The binder, an antibody Fv, covered a surface of the Eubacteriaceae ribosomal silencing factor RsfS made up of strands, loops and a short stretch of helix, where aromatic and aliphatic side chains lay among charged ones.

Target sequence: MIIINPEEFVKKVEGWIEDKSGIDIQSINITELSSIANYFVIASGSSDRQVKAIADNIEHEAKLLEIFPKGIEGQREGRWILLDFYDVIIHIFHEEERGLYNLEELWKDGIVSR

Starting binder: VH: QVQLQESGPGLVKPSETLSLTCTVSGFSSTLQIVHWVRQAPGKGLEWLGVILKGAGTIYNTPFTSRLTISVDTSKNQFSLKLSSVTAADTAVYYCARNHLTVLLHWGQGTLVTVSS VL: EIVLTQSPDFQSVTPKEKVTITCRASQSVYSTLHWYQQKPDQSPKLLIKHASTLESGIPSRFSGSGSGTDFTLTINSLEAEDAATYYCQQTNNAKLTFGQGTKLEIK

The two are predicted to dock like this:
Amino acid sequence: MIIINPEEFVKKVEGWIEDKSGIDIQSINITELSSIANYFVIASGSSDRQVKAIADNIEHEAKLLEIFPKGIEGQREGRWILLDFYDVIIHIFHEEERGLYNLEELWKDGIVSR
Amino acid sequence: QVQLQESGPGLVKPSETLSLTCTVSGFSSTLQIVHWVRQAPGKGLEWLGVILKGAGTIYNTPFTSRLTISVDTSKNQFSLKLSSVTAADTAVYYCARNHLTVLLHWGQGTLVTVSS
Amino acid sequence: EIVLTQSPDFQSVTPKEKVTITCRASQSVYSTLHWYQQKPDQSPKLLIKHASTLESGIPSRFSGSGSGTDFTLTINSLEAEDAATYYCQQTNNAKLTFGQGTKLEIK
């Protein structure tokens, strides 16, 4: 069983999003802000098909490292897909939905520089 | 199956604080997102705000000074407090849970009357 | 604030007729507009999501169309059980808004 720290996993996830042309990638350290996770990773796609492709790539690449999500939500519609990897929660939005809750703004003090 | 149930006093005096709870049962998602919506008698739906459990709250602009939405993590209960109420706050109050983007599950609603 | 304006406010209709309800947004909401049905003394019920996608379990006589600022809910061959108030609602940003509602009565 391969164990990777959350920071290393976040960087891999950012790369996997970029591999499928995901945009507006933002990682947020929420360790001190919430008990739900250590990091959010937020990105957008330009279509429901691209959003699904980004999420599928993340799941696939993580599986090759023997890292499995606790759950995945929103795959059917491809408007907002949430991948729960315990310490890292990944949000892939259709660009039209990106501003729904303004997740970046809610935790702006935790935004990680890339 | 996800179910939501609002509860609280049906009568509140003017200038006091309206206080409601919403008990959510069934399987939860990673982000539990609960909205509060109200409807004055014979009127339309008015969105009050939302809480993302483990994250934060967003309030409808007219209510930012009077409204508090919170969650008791130990009881899976969501709360609404609206201070300084008037007769204009008489309404049926709903809690509703979205599956990410849409309000799919609604409680039955509870009528709160503001009257002396 | 995104203001949603429905038309008409009220309509008395005969069964089996086609009914069209419109919703106009004060700024583009792209396709992030949804339709709800509310029968008397009941909670709202989701009908159409993302402008045109029928929610599971909703009769096919309901359909939605539009994008940007102009949206339409259509009920083909109205049934008596469709007497209700209909609301559009946007999720383009976190401060959600509803249209003022359209009440349909069956004559």

Binder residues are marked HC (heavy chain) or LC (light chain) and numbered sequentially along each chain. All structures and effects on binding were computed, and none was measured. Each mutant was made from, and compared with, the best design so far, called the incumbent.

## Mutant 1: HC H99

With HC H99->S, the predicted affinity for the target fell sharply. The histidine, in CDR-H3, had no steady target contact, and the mutant could not be placed with confidence. The contacts did not explain the loss, although the ring may have supported the shape of the loop.

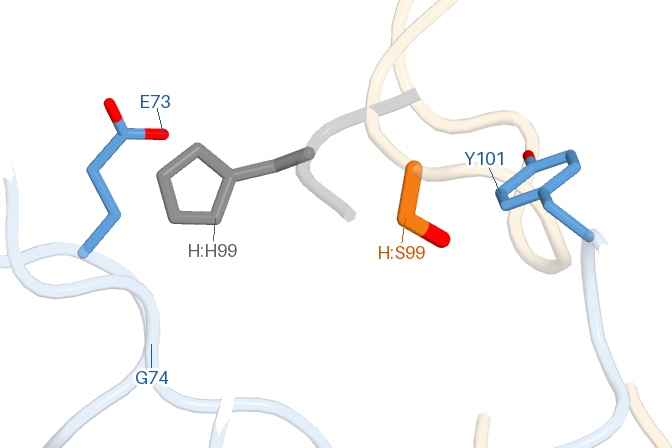
HC H99->S laid onto the incumbent's pose, with the old side chain in gray, the new one in orange and target E73, G74 and Y101 in blue. The close-ups each come from a single predicted structure, whose polar contacts are dashed; the text counts only contacts that most of the models share.

## Mutant 2: HC T57

Mutant HC T57->Q was classed as affinity-preserving in the predictions. The threonine, in CDR-H2, only grazed target L106, and glutamine made no lasting contact, which suggested a peripheral position. The mutation was not kept.

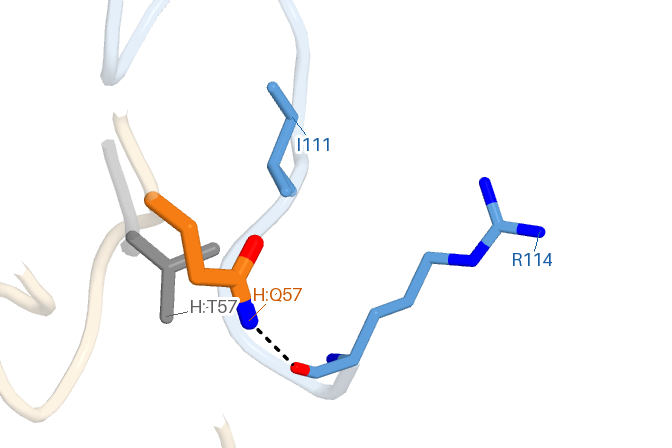
HC T57->Q with target I111 and R114.

## Mutant 3: HC V50 and L52

HC V50->N/L52->S was predicted to disfavor complex formation strongly. Both original CDR-H2 side chains rested against target Y101, and no reliable pose emerged without them. Polar replacements probably deprived the ring of its nonpolar cover, though their separate effects were unresolved.

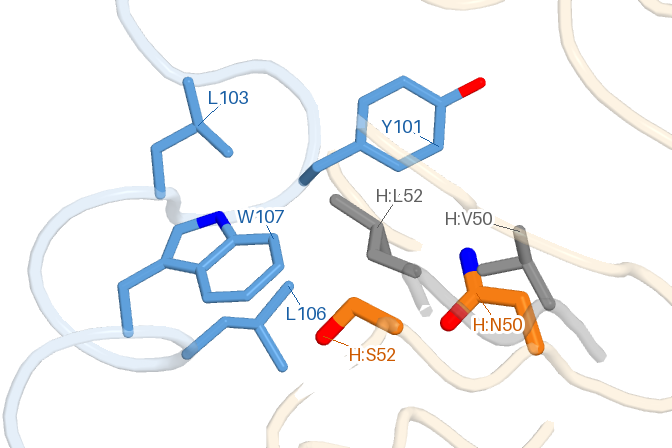
HC V50->N/L52->S with target Y101, L103, L106 and W107.

## Mutant 4: HC V50

With HC V50->K, the modelled affinity dropped steeply. Valine had packed against target Y101, whereas the lysine mutant had no dependable pose. A long, charged side chain was probably hard to bury beside this ring.

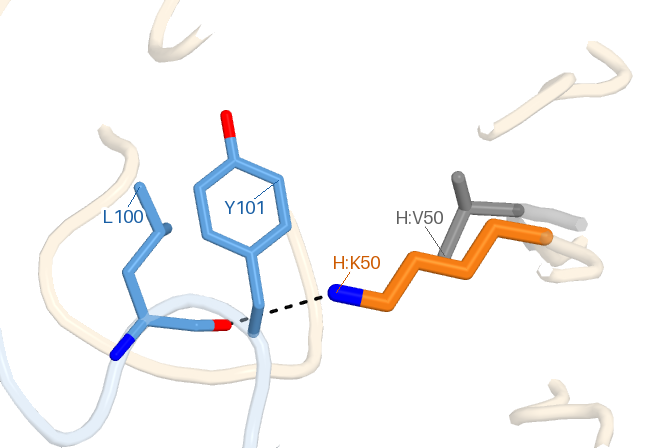
HC V50->K with target L100 and Y101.

## Mutant 5: HC L52

Mutant HC L52->I was computed to be roughly affinity-preserving. Isoleucine lay against target Y101 as leucine had, although HC I58 lost its contact with that ring. The position appeared to accept either aliphatic shape, and the starting design remained the incumbent.

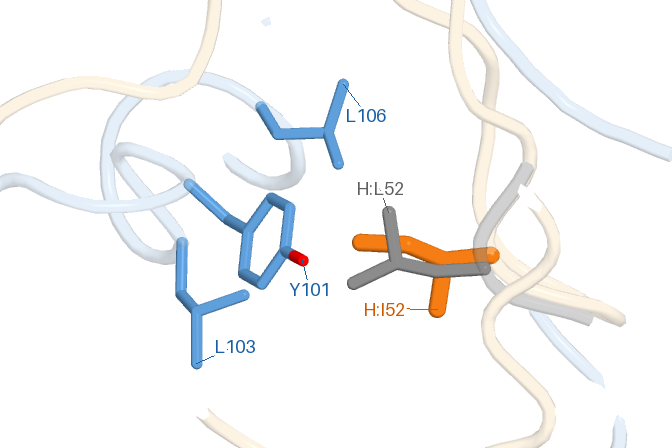
HC L52->I with target Y101, L103 and L106.

## Mutant 6: LC H50

LC H50->M was expected to disfavor complex formation heavily. This CDR-L2 histidine lay against target R79 and hydrogen-bonded to target E97, and the mutant's placement was uncertain. Methionine cannot donate such a bond, which may explain its poor match to this charged patch.

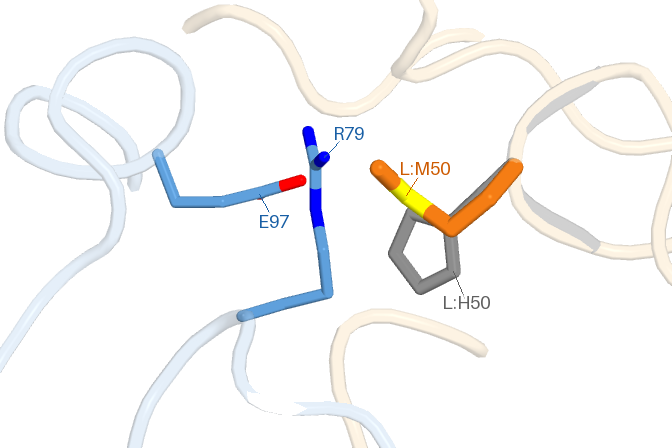
LC H50->M laid onto the incumbent's pose, with target R79 and E97.

## Mutant 7: HC S29 and LC Y30

With HC S29->K/LC Y30->A, predicted affinity fell far below the incumbent's. The CDR-H1 serine had only brushed target E73, while the CDR-L1 tyrosine packed against target E96. Losing the ring was a plausible cause, but the mutant gave no trustworthy pose and neither mutation was tested alone.

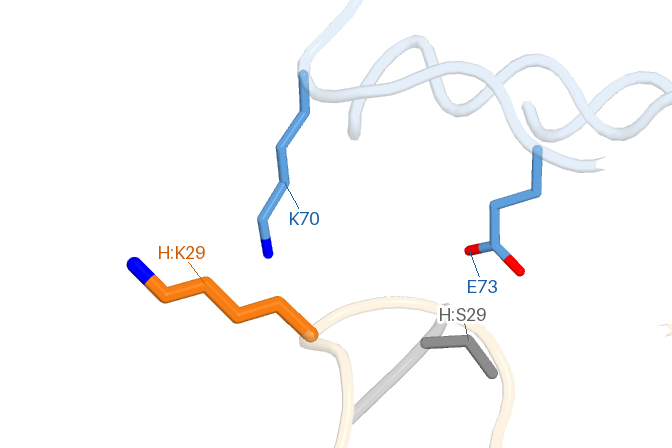
HC S29->K laid onto the incumbent's pose, with target K70 and E73.

## Mutant 8: HC A55

Mutant HC A55->I was predicted to be affinity-enhancing and became the incumbent. Alanine at this CDR-H2 position touched target W107; isoleucine kept that contact and also reached target F40. The larger, branched side chain probably filled a hydrophobic space that a methyl group had left open.

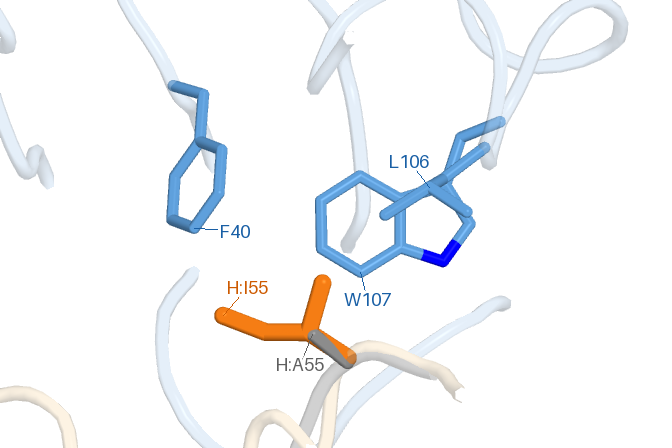
HC A55->I with target F40, L106 and W107.

## Mutant 9: LC A94

LC A94->L was predicted to disfavor complex formation. The backbone of this CDR-L3 alanine had hydrogen-bonded to the backbone of target L100. In the mutant, both the leucine and HC T101 packed against target L100, but the bond was gone. The added packing apparently did not make up for it.

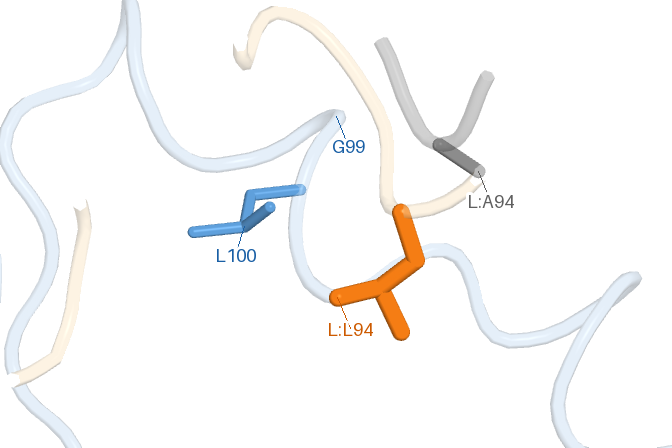
LC A94->L with target G99 and L100.

## Mutant 10: HC L100 and LC N92

With HC L100->I/LC N92->D, the computed affinity fell sharply. In CDR-H3, isoleucine retained leucine's contacts with target E73 and W80 and added G74. In CDR-L3, aspartate lost asparagine's faint contacts with target E96, G99 and L100. Elsewhere, LC A94 gained packing against target L100, but HC T30 lost its backbone hydrogen bond to target E73 and its contact with L82, and HC H35 no longer packed against target Y101. Branching nearer the backbone may have shifted the heavy chain, or the new charge may have been unwelcome near target E96.

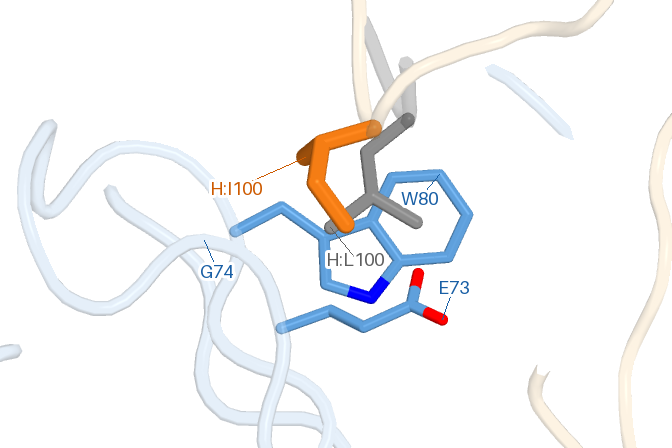
HC L100->I with target E73, G74 and W80.

## Mutant 11: HC N98 and LC N92

Mutant HC N98->D/LC N92->Y was modelled as affinity-enhancing, and both mutations were carried forward. The CDR-H3 aspartate kept asparagine's hydrogen bond to target Y101 and also packed against it, while HC T101 gained contact with target L100. The LC tyrosine, like its predecessor, only skimmed target E96, G99 and L100. A carboxylate may accept a hydrogen bond from the Y101 hydroxyl better than an amide does, but the gain could not be assigned to either mutation.

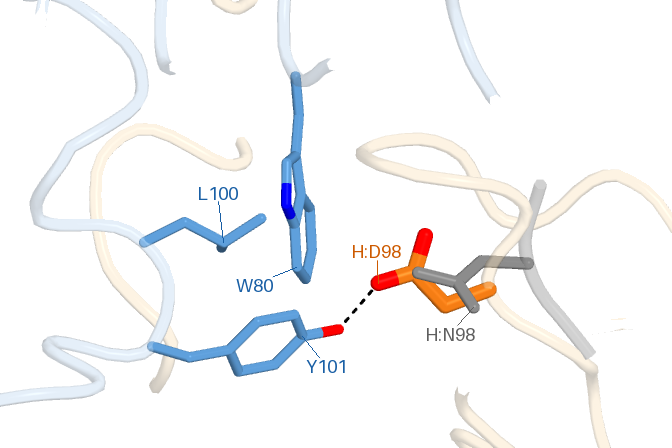
HC N98->D with target W80, L100 and Y101.

## Mutant 12: HC L52

HC L52->R was predicted to disfavor complex formation strongly. Arginine still lay against target Y101 and added a hydrogen bond to its backbone. However, HC H35 lost both its hydrogen bond and its packing with that tyrosine, and HC I33 lost contact with target W80. Accommodating the long, charged side chain seemed to disrupt neighboring interactions.

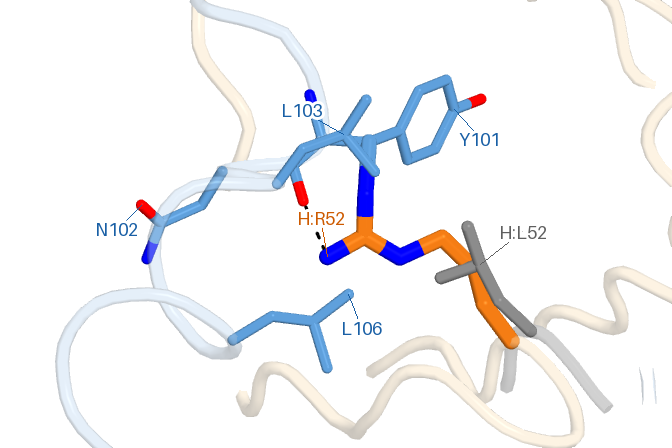
HC L52->R with target Y101, N102, L103 and L106.

## Mutant 13: LC K95

With LC K95->P, the predicted affinity rose, and the mutant became the incumbent. Neither residue made steady contact with the target. Elsewhere, LC L96 now packed against target L100, HC I55 reached target I36, and HC H99 hydrogen-bonded to target E73. Packing by HC I33, H35 and T101 was lost at target W80, Y101 and E97, respectively. Proline restricts the backbone, so it may have acted indirectly by holding CDR-L3 in a favorable shape.

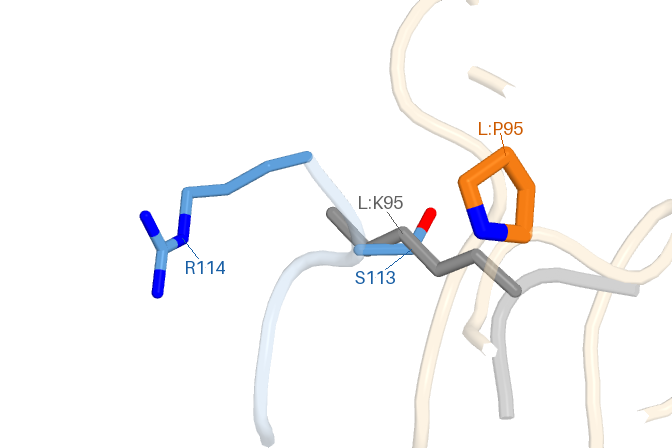
LC K95->P with target S113 and R114.

## Mutant 14: HC T101

Mutant HC T101->E was computed to be strongly affinity-lowering. The CDR-H3 threonine had rested against target W80 and L100; glutamate kept only the latter contact and brought its charge close to target E97. HC I55 also lost target I36. Repulsion and lost packing probably outweighed the contacts regained by HC H35 with target Y101 and by LC T91 with target L100.

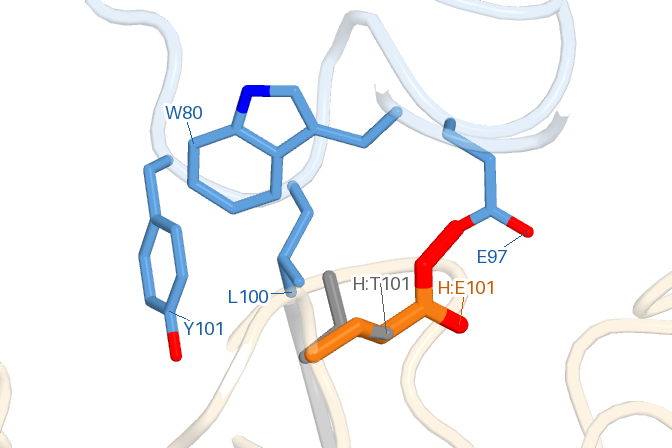
HC T101->E with target W80, E97, L100 and Y101.

## Mutant 15: HC D98 and LC T32

HC D98->Y/LC T32->Y was expected to disfavor complex formation severely. The aspartate had hydrogen-bonded to target Y101, and the CDR-L1 threonine had lightly touched target R79, E96 and E97. No convincing pose was obtained. Either bulky ring may have crowded the interface, and losing the carboxylate may also have mattered.

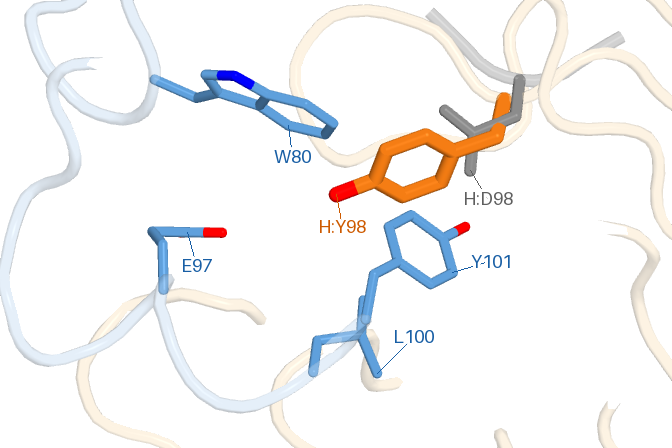
HC D98->Y laid onto the incumbent's pose, with target W80, E97, L100 and Y101.

## The final design

The best design carried HC A55->I/HC N98->D/LC N92->Y/LC K95->P. It was predicted to bind far better than the starting design, and its interface was modelled with confidence.

Final binder: VH: QVQLQESGPGLVKPSETLSLTCTVSGFSSTLQIVHWVRQAPGKGLEWLGVILKGIGTIYNTPFTSRLTISVDTSKNQFSLKLSSVTAADTAVYYCARDHLTVLLHWGQGTLVTVSS VL: EIVLTQSPDFQSVTPKEKVTITCRASQSVYSTLHWYQQKPDQSPKLLIKHASTLESGIPSRFSGSGSGTDFTLTINSLEAEDAATYYCQQTYNAPLTFGQGTKLEIK

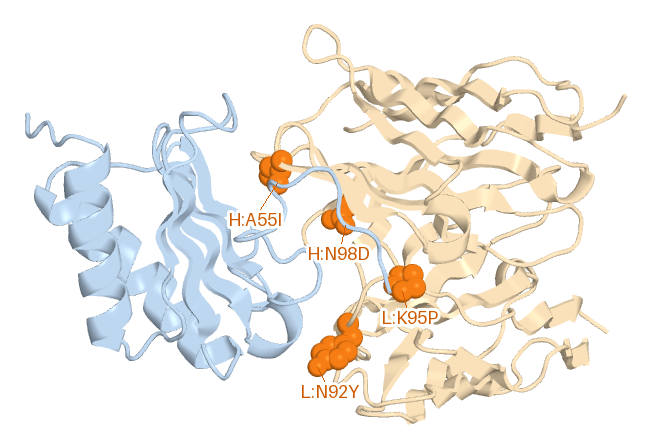
The whole final complex, with the target in pale blue, the binder in pale orange and the side chains that differ from the start as orange spheres.

The predictions favored a binder that surrounded target Y101 with aliphatic side chains at HC 33, 50, 52 and 58 and offered it hydrogen bonds from HC H35 and D98. HC L31, L100 and T101 covered target W80, and isoleucine at HC 55 suited the hydrophobic patch around target F40 and W107 better than alanine did. Acidic target residues were met by polar or basic partners: E73 and D84 by HC T30, E97 by LC H50, and E77 by LC K49. Histidine at HC 99, alanine at LC 94 and proline at LC 95 were also preferred, possibly for loop shape, while LC Y92 was favored only in the company of HC D98.

The predictions argued against long, charged side chains at HC 50 and 52, an acid at HC 101, and methionine in place of LC H50. Paired mutations suggested, less certainly, avoiding small polar residues at HC 50 and 52, bulky rings at HC 98 and LC 32, and removal of the ring at LC 30.